A nanobody against an Acidobacteriota ABM domain protein

The surface we are looking at today is a patch of beta strands and neighboring helices on an ABM domain-containing protein from an Acidobacteriota bacterium. A nanobody covered it, mainly with its CDR2 and CDR3 loops.

Here is the target: MTAVIALVWMFDVRPDMTHDFERFYGADGDWTALSRRSRSFLGSSFLKDIASSSRYLLVEYWGEMVVYEKHVASFEKAIEALQRERDRFVLRMDAVGVFNALDTPDRKGPTWSRRGG

And here is the starting nanobody, our first reference: EVQLVESGGGLVQPGGSLRLSCAASGVTSSNYAMGWFRQAPGKGREFVATHDVSNLLYRTNYADSVKGRFTISRDNAGNSVYLQMNSLRAEDTAVYYCLFNDGGFSYRDEDYDYWGQGTQVTVSS

In silico complex, binder last:
Amino acid sequence: MTAVIALVWMFDVRPDMTHDFERFYGADGDWTALSRRSRSFLGSSFLKDIASSSRYLLVEYWGEMVVYEKHVASFEKAIEALQRERDRFVLRMDAVGVFNALDTPDRKGPTWSRRGG
Amino acid sequence: EVQLVESGGGLVQPGGSLRLSCAASGVTSSNYAMGWFRQAPGKGREFVATHDVSNLLYRTNYADSVKGRFTISRDNAGNSVYLQMNSLRAEDTAVYYCLFNDGGFSYRDEDYDYWGQGTQVTVSS
């Protein structure tokens, strides 16, 4: 039985660096590009706090925790380099936790849709 | 309630080494950071290093001023963190405080609720 998991982080970001931070974790960002190297990466939700323009939540969806751990080990040097870049933007970063993604119609991640022609 | 006991401070010549230790008790969280801030005479508190404990990631963070010279580590039981300080300089003279934060690291001293009493490190000829 394979469970989908959600890995959740929270950030406080330097107010003058929110644009760079948003790019880094955004759809075209370097962190997201590395996660996509794994076929077990199922997507992400990147959320900005309505009440605080400098606070963010990142949710990444993965097939299994052991696959995520292997991905991190396989790309250790690349992840370290990305973490150094991210550290320039952040004031605080919390590991909120690892959660089972419960069975719902939209459990795989972001709710946006690509605009068509 | 988290309690922190640090040790290992002292007097050392420039270029020398010291190892600071901090033992934590009362930890109930599975995601947290422990680490070190320092305060030199006449200055504010300065972030030094943190070591995250998390089932998501295992990582360390360092202030630019200490990268390559200081190494933070923890024992396998997770009850203690250590700061190995090499190539010490006069500007490293400070009181070093062990600290603990639920969830993860912060570069801001006001985000940490649990602090040790401090241990003096003095680097002089």

Both are numbered sequentially, without an antibody scheme. Every structure, and every verdict on whether binding rose, fell or held, came from computation rather than measurement. Each trial changed the reference, meaning the best nanobody so far.

We begin with N55D+N101F+Y107G. In CDR2, N55 grazed the target's M65 and E69. In CDR3, N101 brushed target R92 and D94, while Y107 lay against target L91, their backbones hydrogen-bonded. With these changes, predicted affinity fell sharply. No reliable pose emerged, so I can only suggest that glycine loosened the backbone pairing.

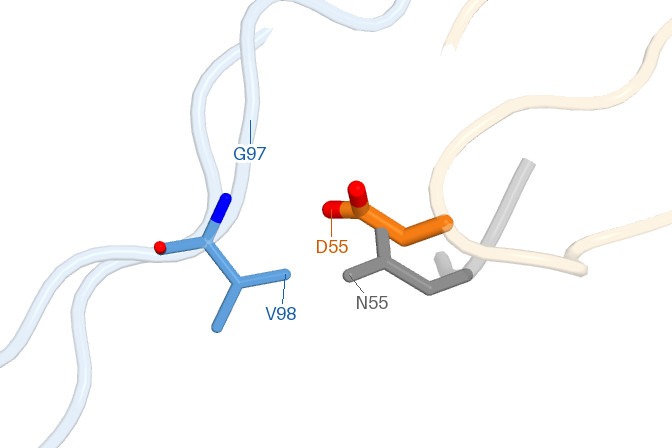
N55D on the earlier pose near target G97 and V98, with the old side chain gray, the new orange and target residues blue. Here and below, any dashes link polar atoms that lie close in one sampled model; the text goes by what most predictions agree on, which may be fewer bonds.

Trial 2 was S54Y+G103E+F105L. S54, in CDR2, skimmed target A95. In CDR3, G103 paired backbones with that alanine, and F105 paired with and rested on target M93. The changes appeared to impair modelled binding badly. The complex was uncertain; perhaps glutamate crowded the strand, or met repulsion from target D94.

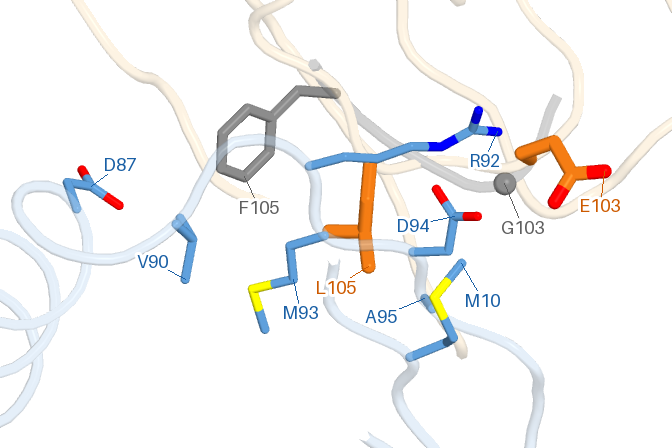
F105L and G103E on the earlier pose, with target R92, M93, D94 and A95.

Next came R59H+G103L+S106G. R59, in CDR2, sat near the target's like-charged R86. G103 bonded to target A95, and S106 to the backbone of target L91 while touching R92. This binder was predicted to engage far less tightly than the reference, and could not be placed with confidence. Any relief of charge repulsion may have been outweighed by disturbing CDR3.

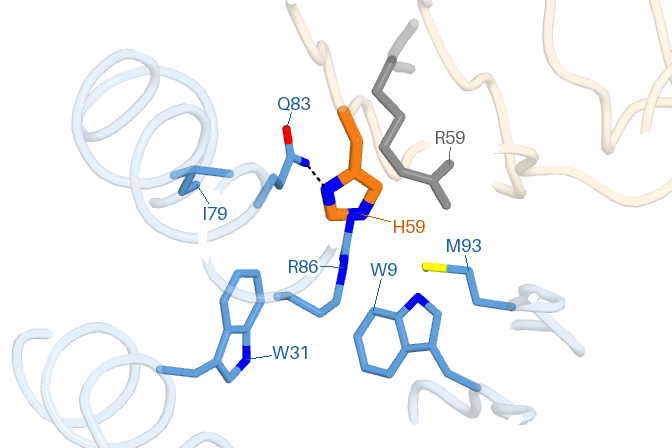
R59H with target Q83, R86 and M93.

Trial 4 combined N31Y+S54M+L56F. N31, in CDR1, rested on target A95, which S54 skimmed. L56, in CDR2, nestled among target L7, W9, A95, G97 and V98. In simulations, the variant bound much less favorably than the reference. Without a trustworthy pose, crowding from three larger side chains is only a guess.

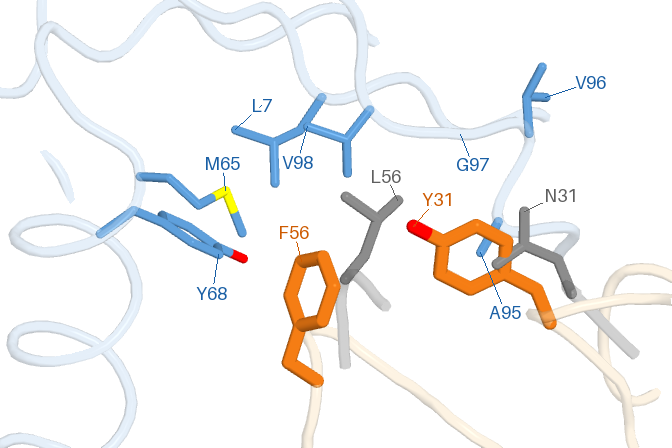
L56F and N31Y with target L7, A95, G97 and V98.

Trial 5, L56K+G103N+Y107G, altered that nestled leucine and the residues paired with target A95 and L91. Expected affinity dropped steeply. The nanobody shifted: K56 touched target M93 and made a backbone hydrogen bond to W9, while N103 and G107 held no lasting contact. Losing the strand pairing probably mattered, and lysine suits a greasy patch poorly.

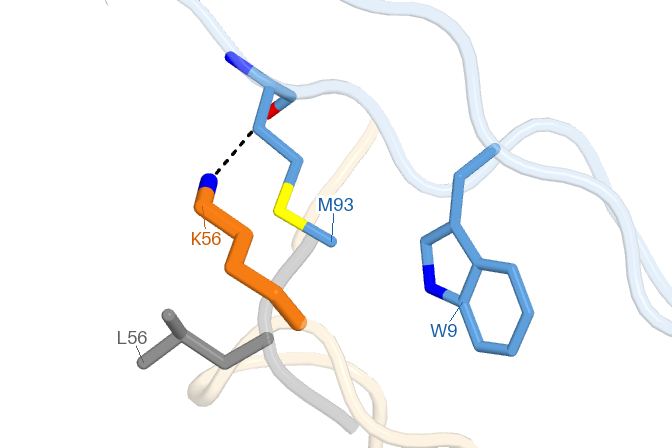
L56K with target W9 and M93, the old binder laid onto the new pose.

Then came L57V+S106P+D111P. L57, in CDR2, grazed target W9. S106 bonded to target L91, and D111, in CDR3, formed a salt bridge with target R92. The combination appeared highly damaging to predicted binding, and gave no dependable pose. Proline restricts the backbone and cannot make a salt bridge, either of which could have hurt.

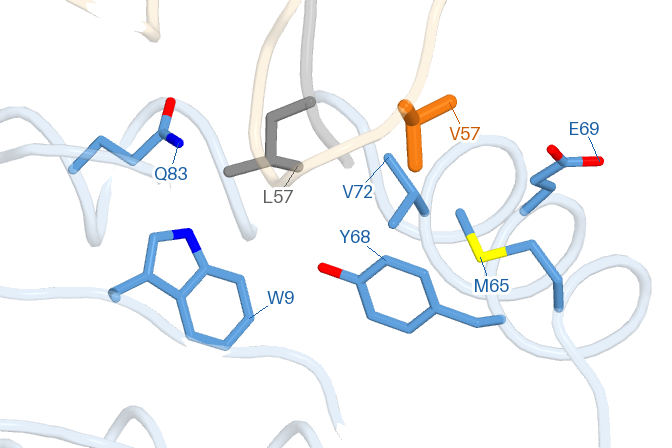
L57V with target W9, Y68 and V72.

Trial 7 was L56P+G104S. L56 occupied the patch around target L7 and W9, and G104, in CDR3, made a backbone hydrogen bond to target D94. The modelled binder held on far less tightly than the reference. In an altered pose, P56 kept the leucine's partners, but S104 had no steady contact. That points toward position 104, although the changes were not separated.

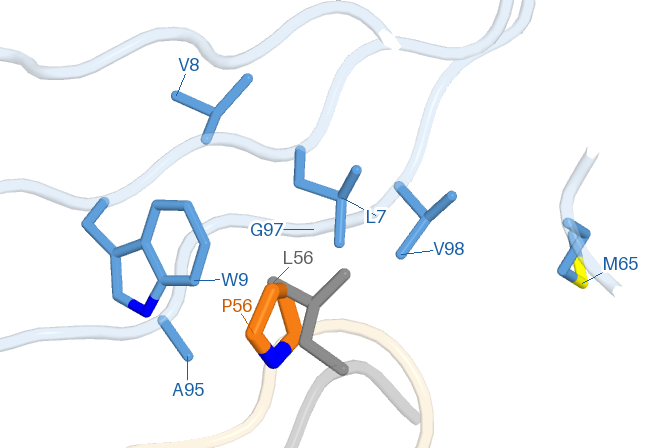
L56P with target L7, W9, A95, G97 and V98.

In trial 8, N55S+L56V+G103A, the old residues respectively grazed the target's M65 and E69, filled its L7 patch and paired with its A95. The simulated variant bound much less favorably than the reference. No convincing pose was found to explain why such modest changes cost so much.

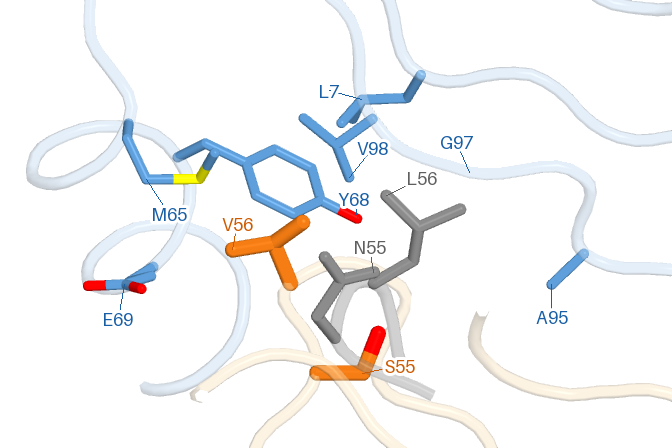
L56V and N55S with target L7, M65, E69 and V98.

Trial 9 was S54L+N55F+F105Y. S54 and N55 made only glancing contacts, with target A95 and with M65 and E69, while F105 lay along target M93. Predicted affinity increased, and this became the reference. L54 now pressed on target M93 and A95. F55 took over the patch of target L7, W9, A95, G97 and V98, also reaching V8 and making a backbone hydrogen bond to Y68. L56 moved to target E69, and L57 reached target W31 and I79. Y105 kept the M93 contacts and hydrogen-bonded to target D87. Greater nonpolar burial and the new hydroxyl may both have helped.

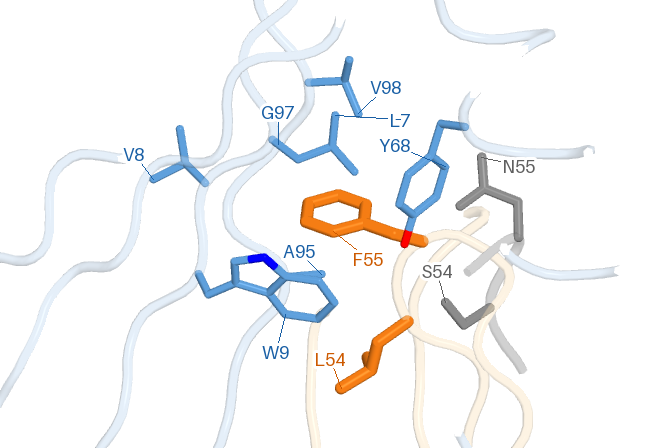
N55F and S54L with target L7, W9, Y68 and A95, the old binder laid onto the new pose.

Trial 10 was G103S+G104L. G103 still paired with target A95, while G104 now only brushed target M93 and D94. The changes appeared to weaken computed binding greatly. S103 kept its pairing and L104 touched target R92 and D94, but Y105 lost its bond to target D87, and S106 and Y107 theirs to target L91. The added side chains seem to have pried the loop away farther along.

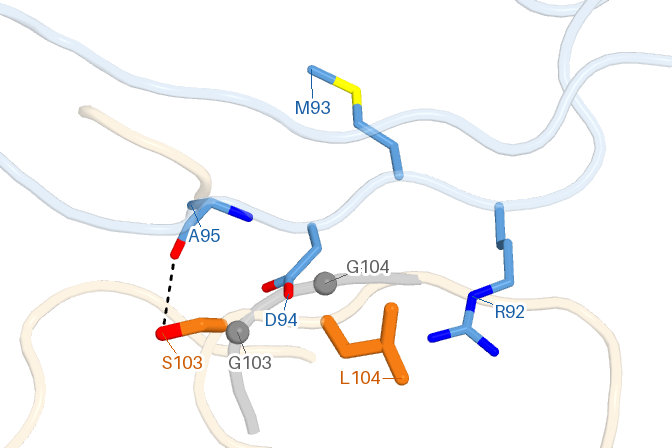
G103S and G104L with target R92, M93, D94 and A95.

Next was Y58R+Y105E+S106T. Y58, in CDR2, skimmed target Q83; Y105 held target M93 and D87; S106 bonded to target L91. This binder was expected to engage far less tightly than the reference. Its placement was unresolved, but glutamate would remove the ring and could face the target's acidic D87.

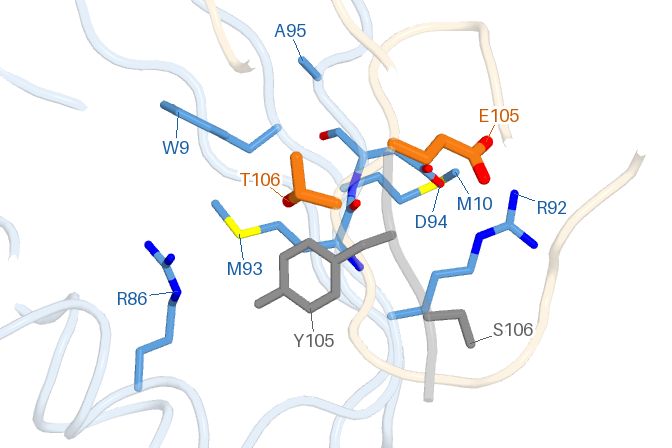
Y105E and S106T on the earlier pose, with target R86, R92 and M93.

Trial 12 was N31Y+G103W+Y107N. N31 and G103 met target A95, and Y107 met target L91. In simulations, the variant bound far less favorably than the reference. All three kept those contacts, and W103 added target R92 and D94. However, Y105 lost its packing on target M93 and its bond to D87, F55 left target Y68, and the binder's R108 approached the like-charged target R92. Again, bulk may have displaced neighboring contacts.

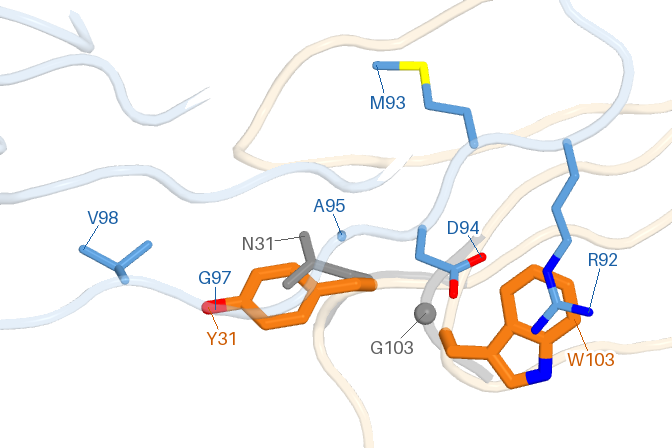
G103W and N31Y with target R92, D94 and A95.

Trial 13 was L54M+S106L. L54 rested on target M93 and A95, and S106 bonded to target L91 beside R92. Predicted affinity fell a long way, with no credible pose. Serine's small hydroxyl may have been hard to replace, though methionine could share the blame.

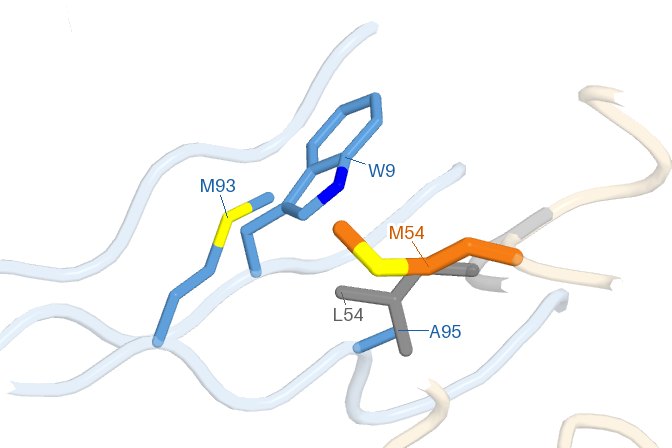
L54M with target W9, M93 and A95.

Trial 14, L56W+Y58E, replaced residues that leaned on target E69 and grazed target Q83. It appeared to harm modelled binding severely. W56 touched target M65 and E69, E58 still grazed target Q83, and the binder's R108 neared target R92. That repulsion may have contributed, but the contacts hardly explain so large a loss.

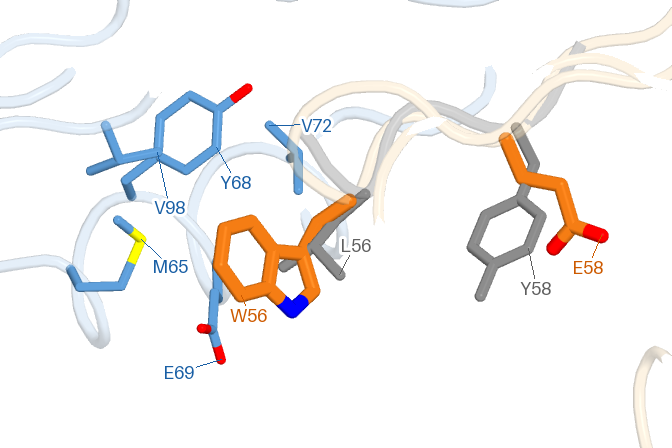
L56W and Y58E with target M65, Y68 and E69.

Then came N31L+Y105W+D111S. N31 touched target A95, Y105 held target M93 and D87, and D111 bridged to target R92. The binder was predicted to grip much less tightly than the reference. The pose was uncertain, but losing both the tyrosine hydroxyl and the aspartate charge plausibly removed useful polar anchors.

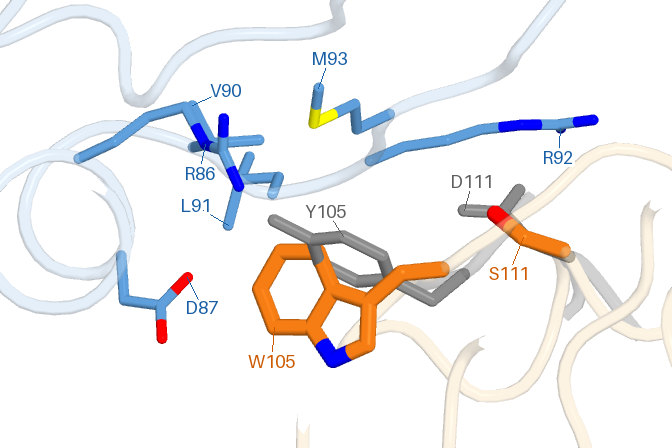
Y105W and D111S on the earlier pose, with target D87, R92 and M93.

Trial 16 was L56I+G104D+D111S. L56 leaned on target E69, G104 brushed target M93 and D94, and D111 made its salt bridge with target R92. The simulated variant bound far less favorably than the reference and found no reliable pose. Moving a negative charge from beside an arginine to beside an aspartate was a possible cause.

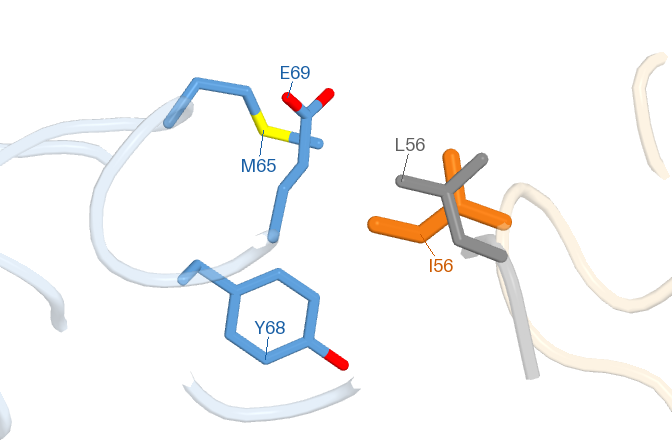
L56I with target M65, Y68 and E69.

Trial 17 was D52S+F55N. D52, in CDR2, had no lasting target contact, while F55 filled the patch around target L7 and W9. Expected affinity rose, and this became the reference. S52 made no steady contact either. The restored N55 stayed in the patch, kept the bond to target Y68, and hydrogen-bonded to the backbones of target V8 and G97. L54 gained a backbone bond to target W9, and L56 reached target M65 and Y68, though L57 left target I79. The amide probably satisfied backbone groups that a phenyl ring could not, but S52 may have helped indirectly.

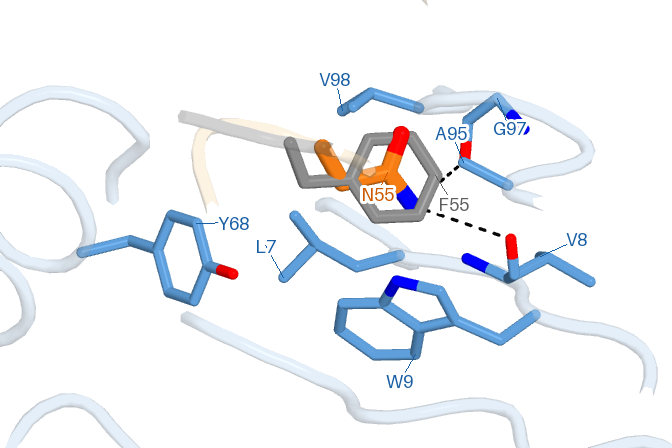
F55N with target V8, W9, Y68 and G97.

That design, D52S+S54L+F105Y relative to the start, was the best overall, with a confidently modelled interface and far better predicted binding than the starting nanobody.

Here is its sequence: EVQLVESGGGLVQPGGSLRLSCAASGVTSSNYAMGWFRQAPGKGREFVATHSVLNLLYRTNYADSVKGRFTISRDNAGNSVYLQMNSLRAEDTAVYYCLFNDGGYSYRDEDYDYWGQGTQVTVSS

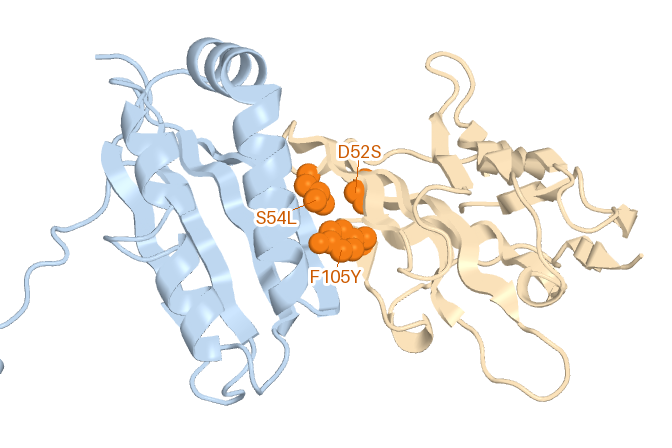
The final complex, target pale blue and binder pale orange, with side chains that differ from the start as orange spheres.

So what does this target want? Since changes always came in groups, the lessons are inferences. The predictions favor a CDR3 that pairs its backbone with the target strand from L91 to A95, with glycines at binder positions 103 and 104. They favor tyrosine at 105 to cover target M93 and bond to D87, a small hydroxyl at 106, and Y107 against target L91. The binder's R108 and D111 supply opposite charges for target D12 and R92.

In CDR2, they favor leucines at 54, 56 and 57, against target M93, Y68 and W31 respectively, around an asparagine at 55 that bonds to target backbone. The binder's R59 and N61 add polar contacts with target D87. What they disfavor is adding side chains to the glycines, putting proline or extra glycine in the pairing strand, and removing the charge at 111, even when the changes bring new contacts of their own.